An antibody Fv against a lactose repressor from Lactobacillus

The starting design was an antibody Fv modelled with its three heavy-chain loops against a mostly helical patch of the Lactobacillus lactose phosphotransferase system repressor. Every structure here, like every gain, loss or neutral effect, was a computational estimate rather than a measurement.

Target sequence, possibly one domain of the protein: MLKQERFSKIVNILSTEEIVQVSDLANMMNVSEMTIRRDLRELDRRGKVLRVHGGAQSVSSSLIIEKNFNEKREIHVPEKKEVAKKSC

Starting heavy and light chains: VH: EVQLVESGGGLVQPGGSLRLSCAASGFPFIYFNMHWVRQAPGKGLEWVAGIINLNGKTYYADSVKGRFTISADTSKNTAYLQMNSLRAEDTAVYYCARVNLSLYRAFDYWGQGTLVTVSS VL: DIQMTQSPSSLSASVGDRVTITCRASQFVNSNYLAWYQQKPGKAPKLLIYGASSLASGVPSRFSGSGSGTDFTLTISSLQPEDFATYYCQQQQSYPYTFGQGTKVEIK

This is the structural model for those sequences.
């Protein structure tokens, strides 16, 4: 499976299941957890997913939570960075 | 709404075969994992088999390995359980269930089950 | 394989009673991968608790789950008529995804 194909599938999974653990993504993609952690780091950097402890979260589900920022937050969400190449 | 509907159960002699179907609707089937769980009359739940729809990887309980084959047709949103070399102890209600990875792999939706009776 | 053992196998209780069901795993189970299900006669199981302690959607707050490691508990704080059912724990940490043998809760 090509890296770009794997990225697309990870984003699609998160658009439906919202939060998924690294171990489950690794099993679904048939790659190592280390590979998934690298993928999620890159996808997070591109603003396509949000990394959480042990997994990743959909960007769309997290946007509402992020807007409640600075006053009372249980979740730290990195700043979103737009990527020149988009798939949405 | 999420729906799972099992079919294909019936009466079969020992050594016979049956194919169960689990028709799914209301969710993007390919991105979910599907499992079969059975319950013998008056007994508890027993996990039977699971499939990762996205890559086709399958898992089986030792009691059914080599006799049962789980599969899925993602174009029809349907999972299957092919049961060969059936034995009396395979008599049970067979449920299909959806795994929810956001709920840490919990089985969040179940069909109503289909009865398989293996009797001579 | 991880064996799941429930205690008791059955119990009789009155409406309003506090009911406690235990589930013991033969080896360590991460609490995330411990679920509880309710099953009424002739019906499919229904998810009650996931992640050892989180209520599934639509489940009344009288249900609670706790525990970690090898020992897990389902509690019904005030038993209602609709709670007479059989309850199962399940681990989803590793294949095979095993269930406990069930605990039948009956009316006294």
């Amino acid at each position: 499976m090509l890296k770009q194909e794997r990225f697309s599938k990870i984003v699609n999974i998160l658009s439906t299941e919202e939060i998924v653990q690294v171990s489950d993504l690794a099993n679904m993609m048939n790659v190592s957890e280390m590979t998934i952690r690298r993928d999620l780091r890159e996808l997070d950097r591109r603003g396509k997913v949000l990394r959480v402890h042990g997994g990743a979260q959909s960007v769309s589900s997290s946007l509402i939570i992020e807007k409640n920022f600075n006053e009372k937050r249980e979740i730290h969400v990195p700043e979103k960075k737009e990527v020149a190449k988009k798939s949405c | 709404e999420v729906q799972l509907v099992e079919s294909g159960g019936g009466l079969v002699q020992p050594g016979g075969s049956l194919r169960l179907s689990c028709a799914a609707s209301g969710f993007p089937f390919i991105y979910f994992n599907m499992h079969w769980v059975r319950q013998a009359p008056g007994k508890g739940l027993e996990w039977v088999a699971g499939i990762i729809n996205l890559n086709g990887k399958t898992y089986y309980a030792d009691s059914v390995k080599g006799r049962f084959t789980i599969s899925a047709d993602t174009s029809k949103n349907t999972a299957y359980l092919q049961m060969n070399s059936l034995r009396a102890e395979d008599t049970a209600v067979y449920y299909c269930a959806r795994v929810n990875l956001s709920l840490y792999r919990a089985f969040d939706y179940w069909g109503q089950g289909t009865l398989v009776t293996v009797s001579s | 394989d991880i064996q799941m053992t429930q205690s008791p196998s059955s119990l009789s209780a009155s409406v309003g009673d506090r009911v406690t069901i235990t589930c013991r795993a033969s080896q360590f189970v991460n609490s995330n991968y411990l679920a509880w299900y309710q099953q009424k006669p002739g019906k499919a199981p229904k998810l009650l608790i996931y992640g050892a302690s989180s209520l599934a959607s639509g489940v009344p707050s009288r249900f609670s789950g706790s525990g970690s490691g090898t020992d897990f508990t389902l509690t019904i704080s005030s038993l209602q008529p609709e709670d007479f059912a059989t309850y199962y724990c399940q681990q989803q940490q590793s294949y095979p995804y095993t269930f406990g043998q069930g605990t039948k809760v009956e009316i006294k």

Numbering runs sequentially along each chain, and binder residues are marked heavy or light. In CDR-H1, heavy P28, Y31 and F32 lay along the target's N12, I13, T16 and E17. In CDR-H2, heavy I52, L54, N55, K57 and Y59 gathered around target N27 to N30. In CDR-H3, heavy L101, S102, Y104 and R105 covered the target from E17 to D24.

The first mutant changed L to N at heavy position 101. The leucine had rested against target E17, V20, D24 and M28, with its backbone hydrogen-bonded to E17. The predicted effect on affinity was strongly detrimental. No reliable pose emerged, but asparagine is close to leucine in size, so the likely cost was placing a polar amide against valine and methionine.

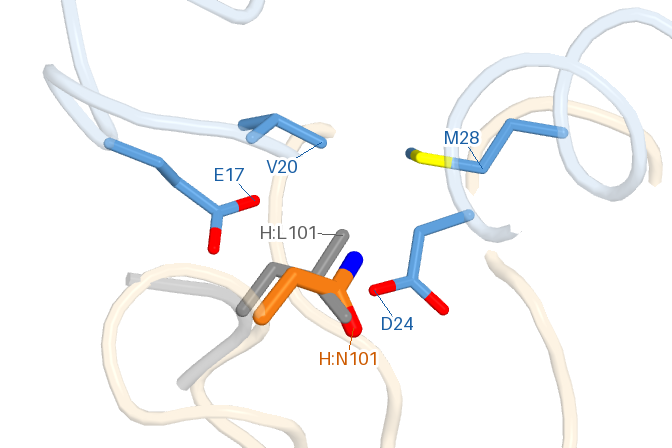
L to N at heavy 101, overlaid on the earlier pose, with the old side chain gray, the new one orange and target E17, V20, D24 and M28 blue. These views use one predicted model apiece and draw its polar contacts as dashes; the description keeps to bonds found in a majority of the models.

The next substitution was R to Y at heavy position 105, where arginine formed a hydrogen bond to target S23 and a salt bridge with D24. Introduced into the starting design, it greatly loosened predicted binding. The complex could not be modelled with confidence. Tyrosine can donate a hydrogen bond, but it presumably could not replace a positive charge beside the aspartate.

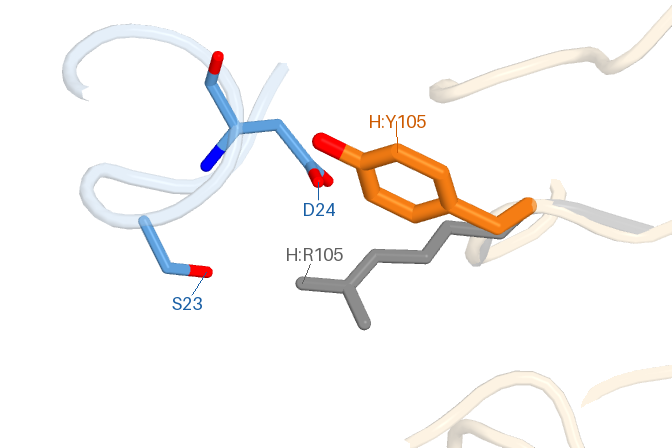
R to Y at heavy 105, overlaid on the earlier pose, with target S23 and D24.

At heavy position 54, L was changed to V. The leucine had touched target K9, M28 and M29. This variant was expected to bind less well, and its placement was uncertain. Valine is also nonpolar but a carbon shorter, and it may have fallen short of the methionines.

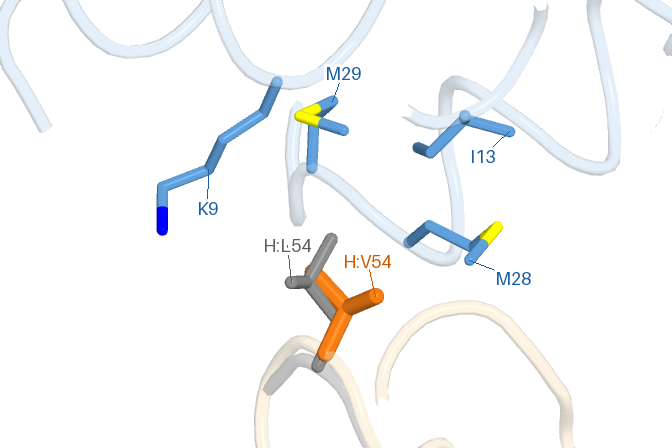
L to V at heavy 54, overlaid on the earlier pose, with target K9, I13, M28 and M29.

Then came K to R at heavy position 57, whose lysine hydrogen-bonded to target N27 and N30. Following this substitution, the binder was predicted to hold less tightly. There was no dependable structure to inspect. Since the charge was preserved, the broad guanidinium group perhaps fitted the two asparagines less well than a compact amine.

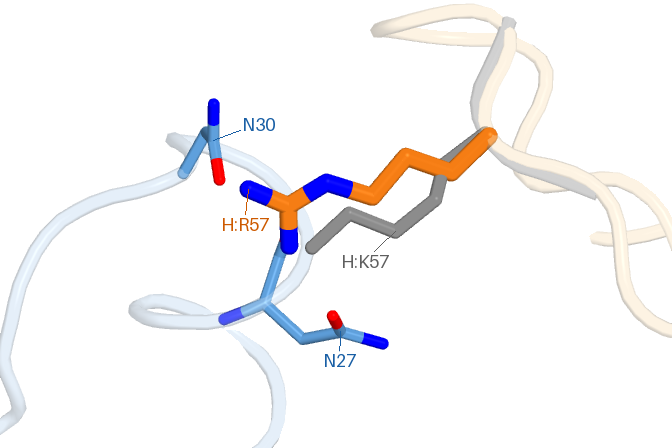
K to R at heavy 57, overlaid on the earlier pose, with target N27 and N30.

Another mutant changed R to N at heavy position 105, replacing the partner of target S23 and D24. It was a large predicted regression from the starting design, again without a trustworthy pose. An aromatic residue and a small polar one had now both fared badly here, suggesting a need for arginine's charge and reach.

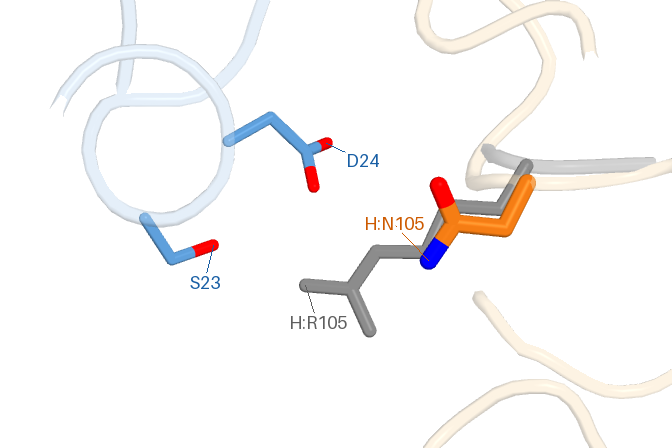
R to N at heavy 105, overlaid on the earlier pose, with target S23 and D24.

At heavy position 32, F was changed to K. The phenylalanine ring had lain against target E17. The computed effect on affinity was beneficial. Lysine kept that contact and added a salt bridge with E17, while the binder shifted and heavy Y31 reached target T16. Pairing the glutamate with an opposite charge probably explained the gain, and this mutant became the best design so far.

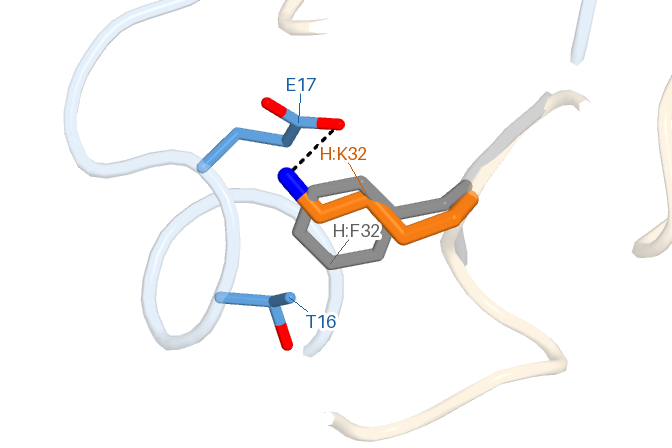
F to K at heavy 32, with the old binder overlaid on the new pose beside target T16 and E17.

The following substitution was S to A at heavy position 102, where serine was then hydrogen-bonded to the backbone of target E17. Engineered into the best design so far, it tightened predicted binding. The pose adjusted, and alanine settled against target I19, the two residues joined by a backbone-to-backbone hydrogen bond. A small nonpolar side chain apparently let the loop sit well along this strand. The alanine was carried forward with heavy K32.

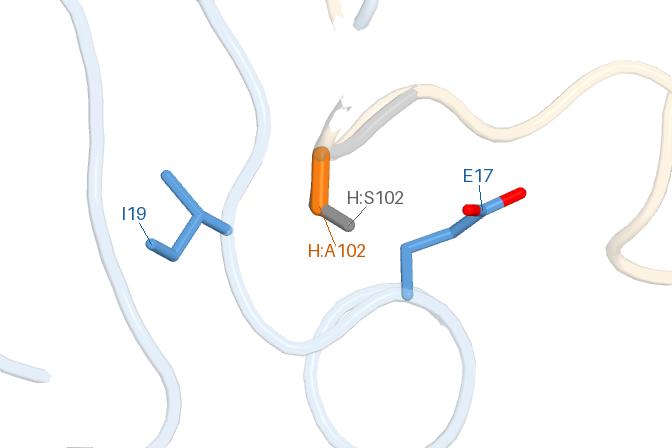
S to A at heavy 102, with the old binder overlaid on the new pose beside target E17 and I19.

At heavy position 104, Y was changed to F. The tyrosine had leaned on target Q21. This variant was expected to bind about as well as the best design so far. Phenylalanine made the same contact, implying that the hydroxyl contributed little. The tyrosine was retained.

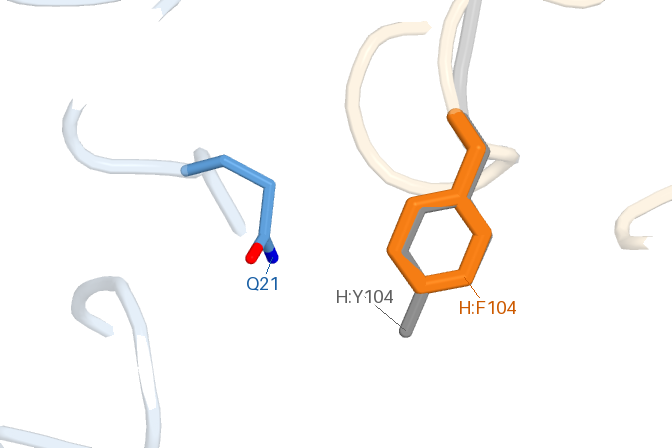
Y to F at heavy 104, with target Q21.

Next was Y to V at heavy position 31. The tyrosine had hydrogen-bonded to target N12 and covered N12, I13 and T16. After this substitution, modelled binding was much weaker. Valine still touched I13 and T16 but lost N12 entirely. Heavy L54 also left target M29, although heavy L101 gained contact with M28 and heavy R105 lay closer to D24. The site probably needed tyrosine's length and hydrogen bonding to engage N12.

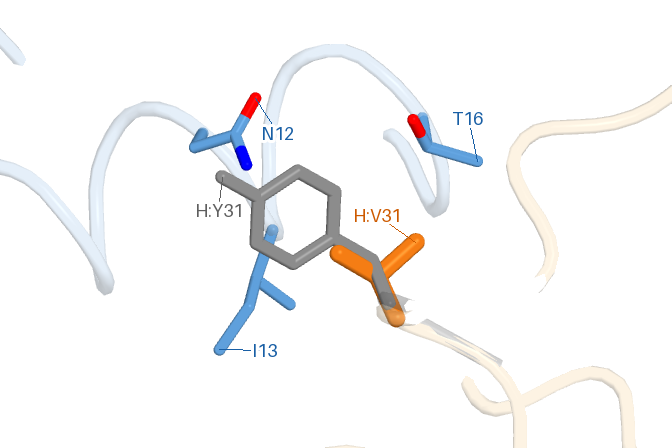
Y to V at heavy 31, with target N12, I13 and T16.

A further mutant changed A to G at heavy position 102, where alanine touched target I19 and paired with its backbone. The prediction was a steep decline from the best design so far, and no pose could be assigned with confidence. Losing the methyl group may have both removed the contact with isoleucine and made the loop too flexible.

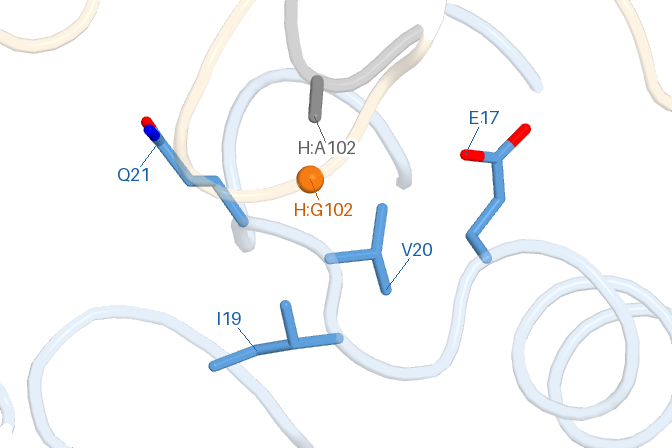
A to G at heavy 102, with target E17, I19, V20 and Q21.

At heavy position 32, K was changed to R. The lysine had lain against target E17 and formed a salt bridge with it. The predicted effect on affinity was favorable. Arginine preserved both interactions, touched target T16 and hydrogen-bonded to its backbone, while a shift in pose took heavy L54 off target M28. The guanidinium group's extra donors likely let one side chain serve two neighbors. With heavy R32 and A102, this became the best design so far.

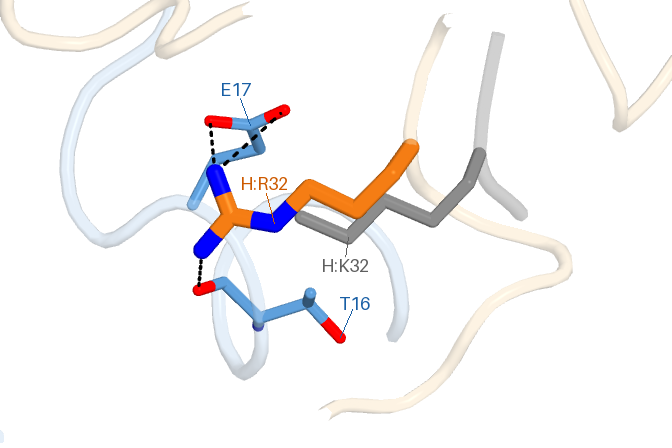
K to R at heavy 32, with target T16 and E17.

The next substitution was L to V at heavy position 101. Leucine now contacted target E17, V20 and D24 and kept its backbone hydrogen bond to E17. Built into the best design so far, valine sharply loosened predicted binding and left the pose unresolved. Taken with the asparagine mutant, this suggested that the site required leucine's reach and shape as well as its nonpolar character.

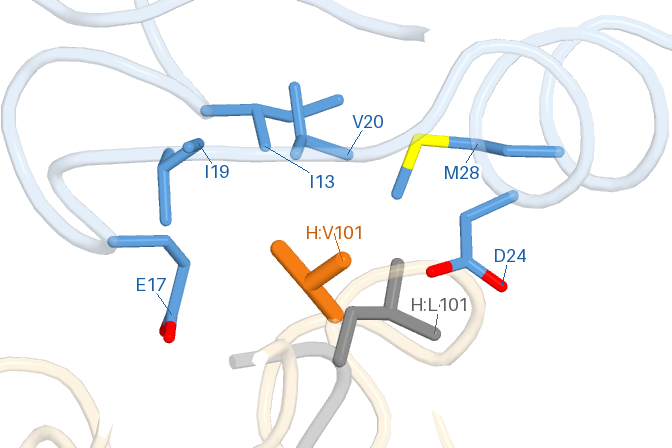
L to V at heavy 101, with target I13, E17, I19, V20, D24 and M28.

At heavy position 102, A was changed back to S, altering the residue that lay against target I19 and bonded to its backbone. This variant was predicted to bind far less well. Yet in its shifted pose, serine kept both interactions and added hydrogen bonds to the backbone of target E17 and I19. The contacts did not explain the loss, though stripping water from the hydroxyl may have cost more than those bonds returned.

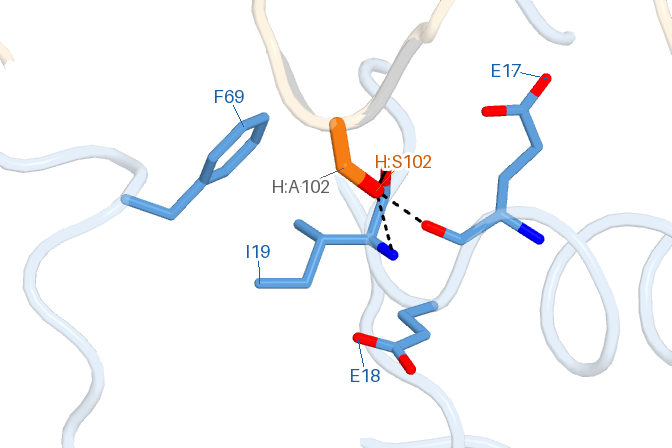
A to S at heavy 102, with the old binder overlaid on the new pose beside target E17, E18, I19 and F69.

Then R was changed to Y at heavy position 32, where arginine touched target T16 and E17, bonding to the backbone of the first and the charge of the second. Following this substitution, the binder was expected to hold far less tightly. Tyrosine merely rested on E17, as phenylalanine had. The binder moved: heavy L54 traded target M29 for M28, and heavy K57 and A102 lost their hydrogen bonds to the backbone of target N27 and I19, respectively. The salt bridge had probably helped position the wider interface.

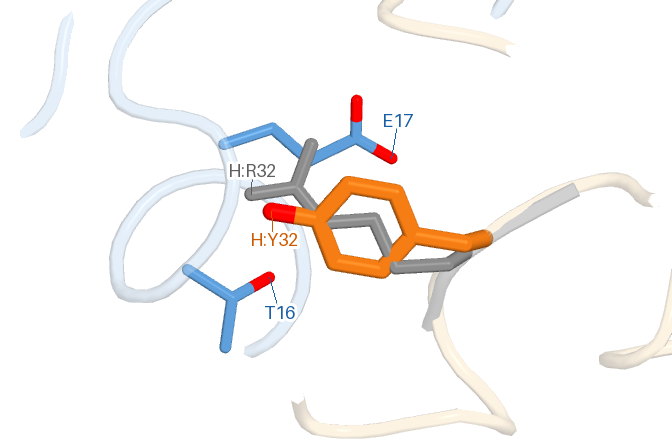
R to Y at heavy 32, with target T16 and E17.

Another mutant changed A to M at heavy position 102, the contact and backbone partner of target I19. It was a predicted step down from the best design so far. Methionine kept those interactions and also reached target E18, but the pose shifted, separating heavy L54 from target M29 and breaking the bond from heavy K57 to the N27 backbone. The extra bulk seemed to gain local contact at the expense of CDR-H2.

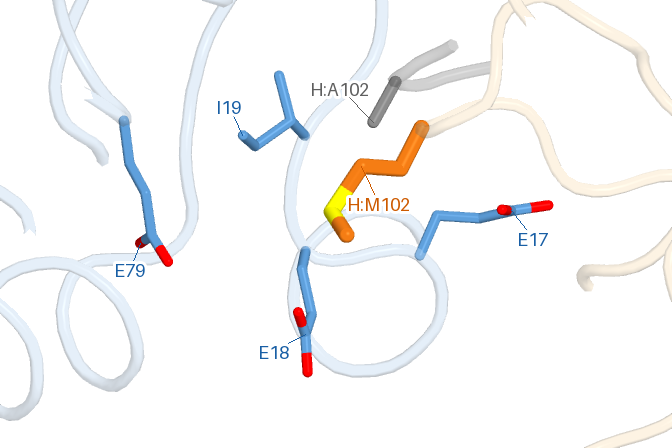
A to M at heavy 102, with target E17, E18, I19 and E79.

The best design overall carried two substitutions, F to R at heavy position 32 and S to A at heavy position 102. It was predicted to bind far better than the start, with a confidently modelled interface.

Final heavy and light chains: VH: EVQLVESGGGLVQPGGSLRLSCAASGFPFIYRNMHWVRQAPGKGLEWVAGIINLNGKTYYADSVKGRFTISADTSKNTAYLQMNSLRAEDTAVYYCARVNLALYRAFDYWGQGTLVTVSS VL: DIQMTQSPSSLSASVGDRVTITCRASQFVNSNYLAWYQQKPGKAPKLLIYGASSLASGVPSRFSGSGSGTDFTLTISSLQPEDFATYYCQQQQSYPYTFGQGTKVEIK

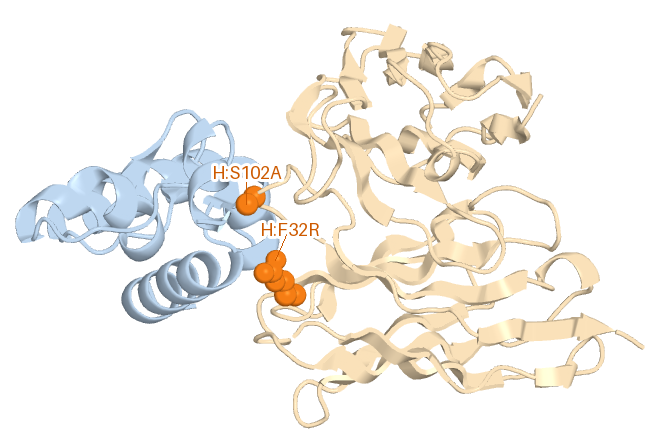
The final complex, with the target pale blue, the binder pale orange and the side chains that differ from the start as orange spheres.

For this target, the predictions favored a positive charge at each of two acidic residues: heavy R32 at E17, with lysine second best, and heavy R105 at D24. They favored leucine at heavy 101 against target V20 and at heavy 54 against M29, tyrosine at heavy 31 for target N12, and lysine at heavy 57 for target N27 and N30. Heavy 102 did best as alanine beside target I19, while heavy 104 accepted either aromatic ring tested. They disfavored neutral residues in place of either arginine, shorter or polar replacements for the leucines, valine at heavy 31, arginine at heavy 57, and glycine, serine or methionine at heavy 102, even where the substitution added contacts.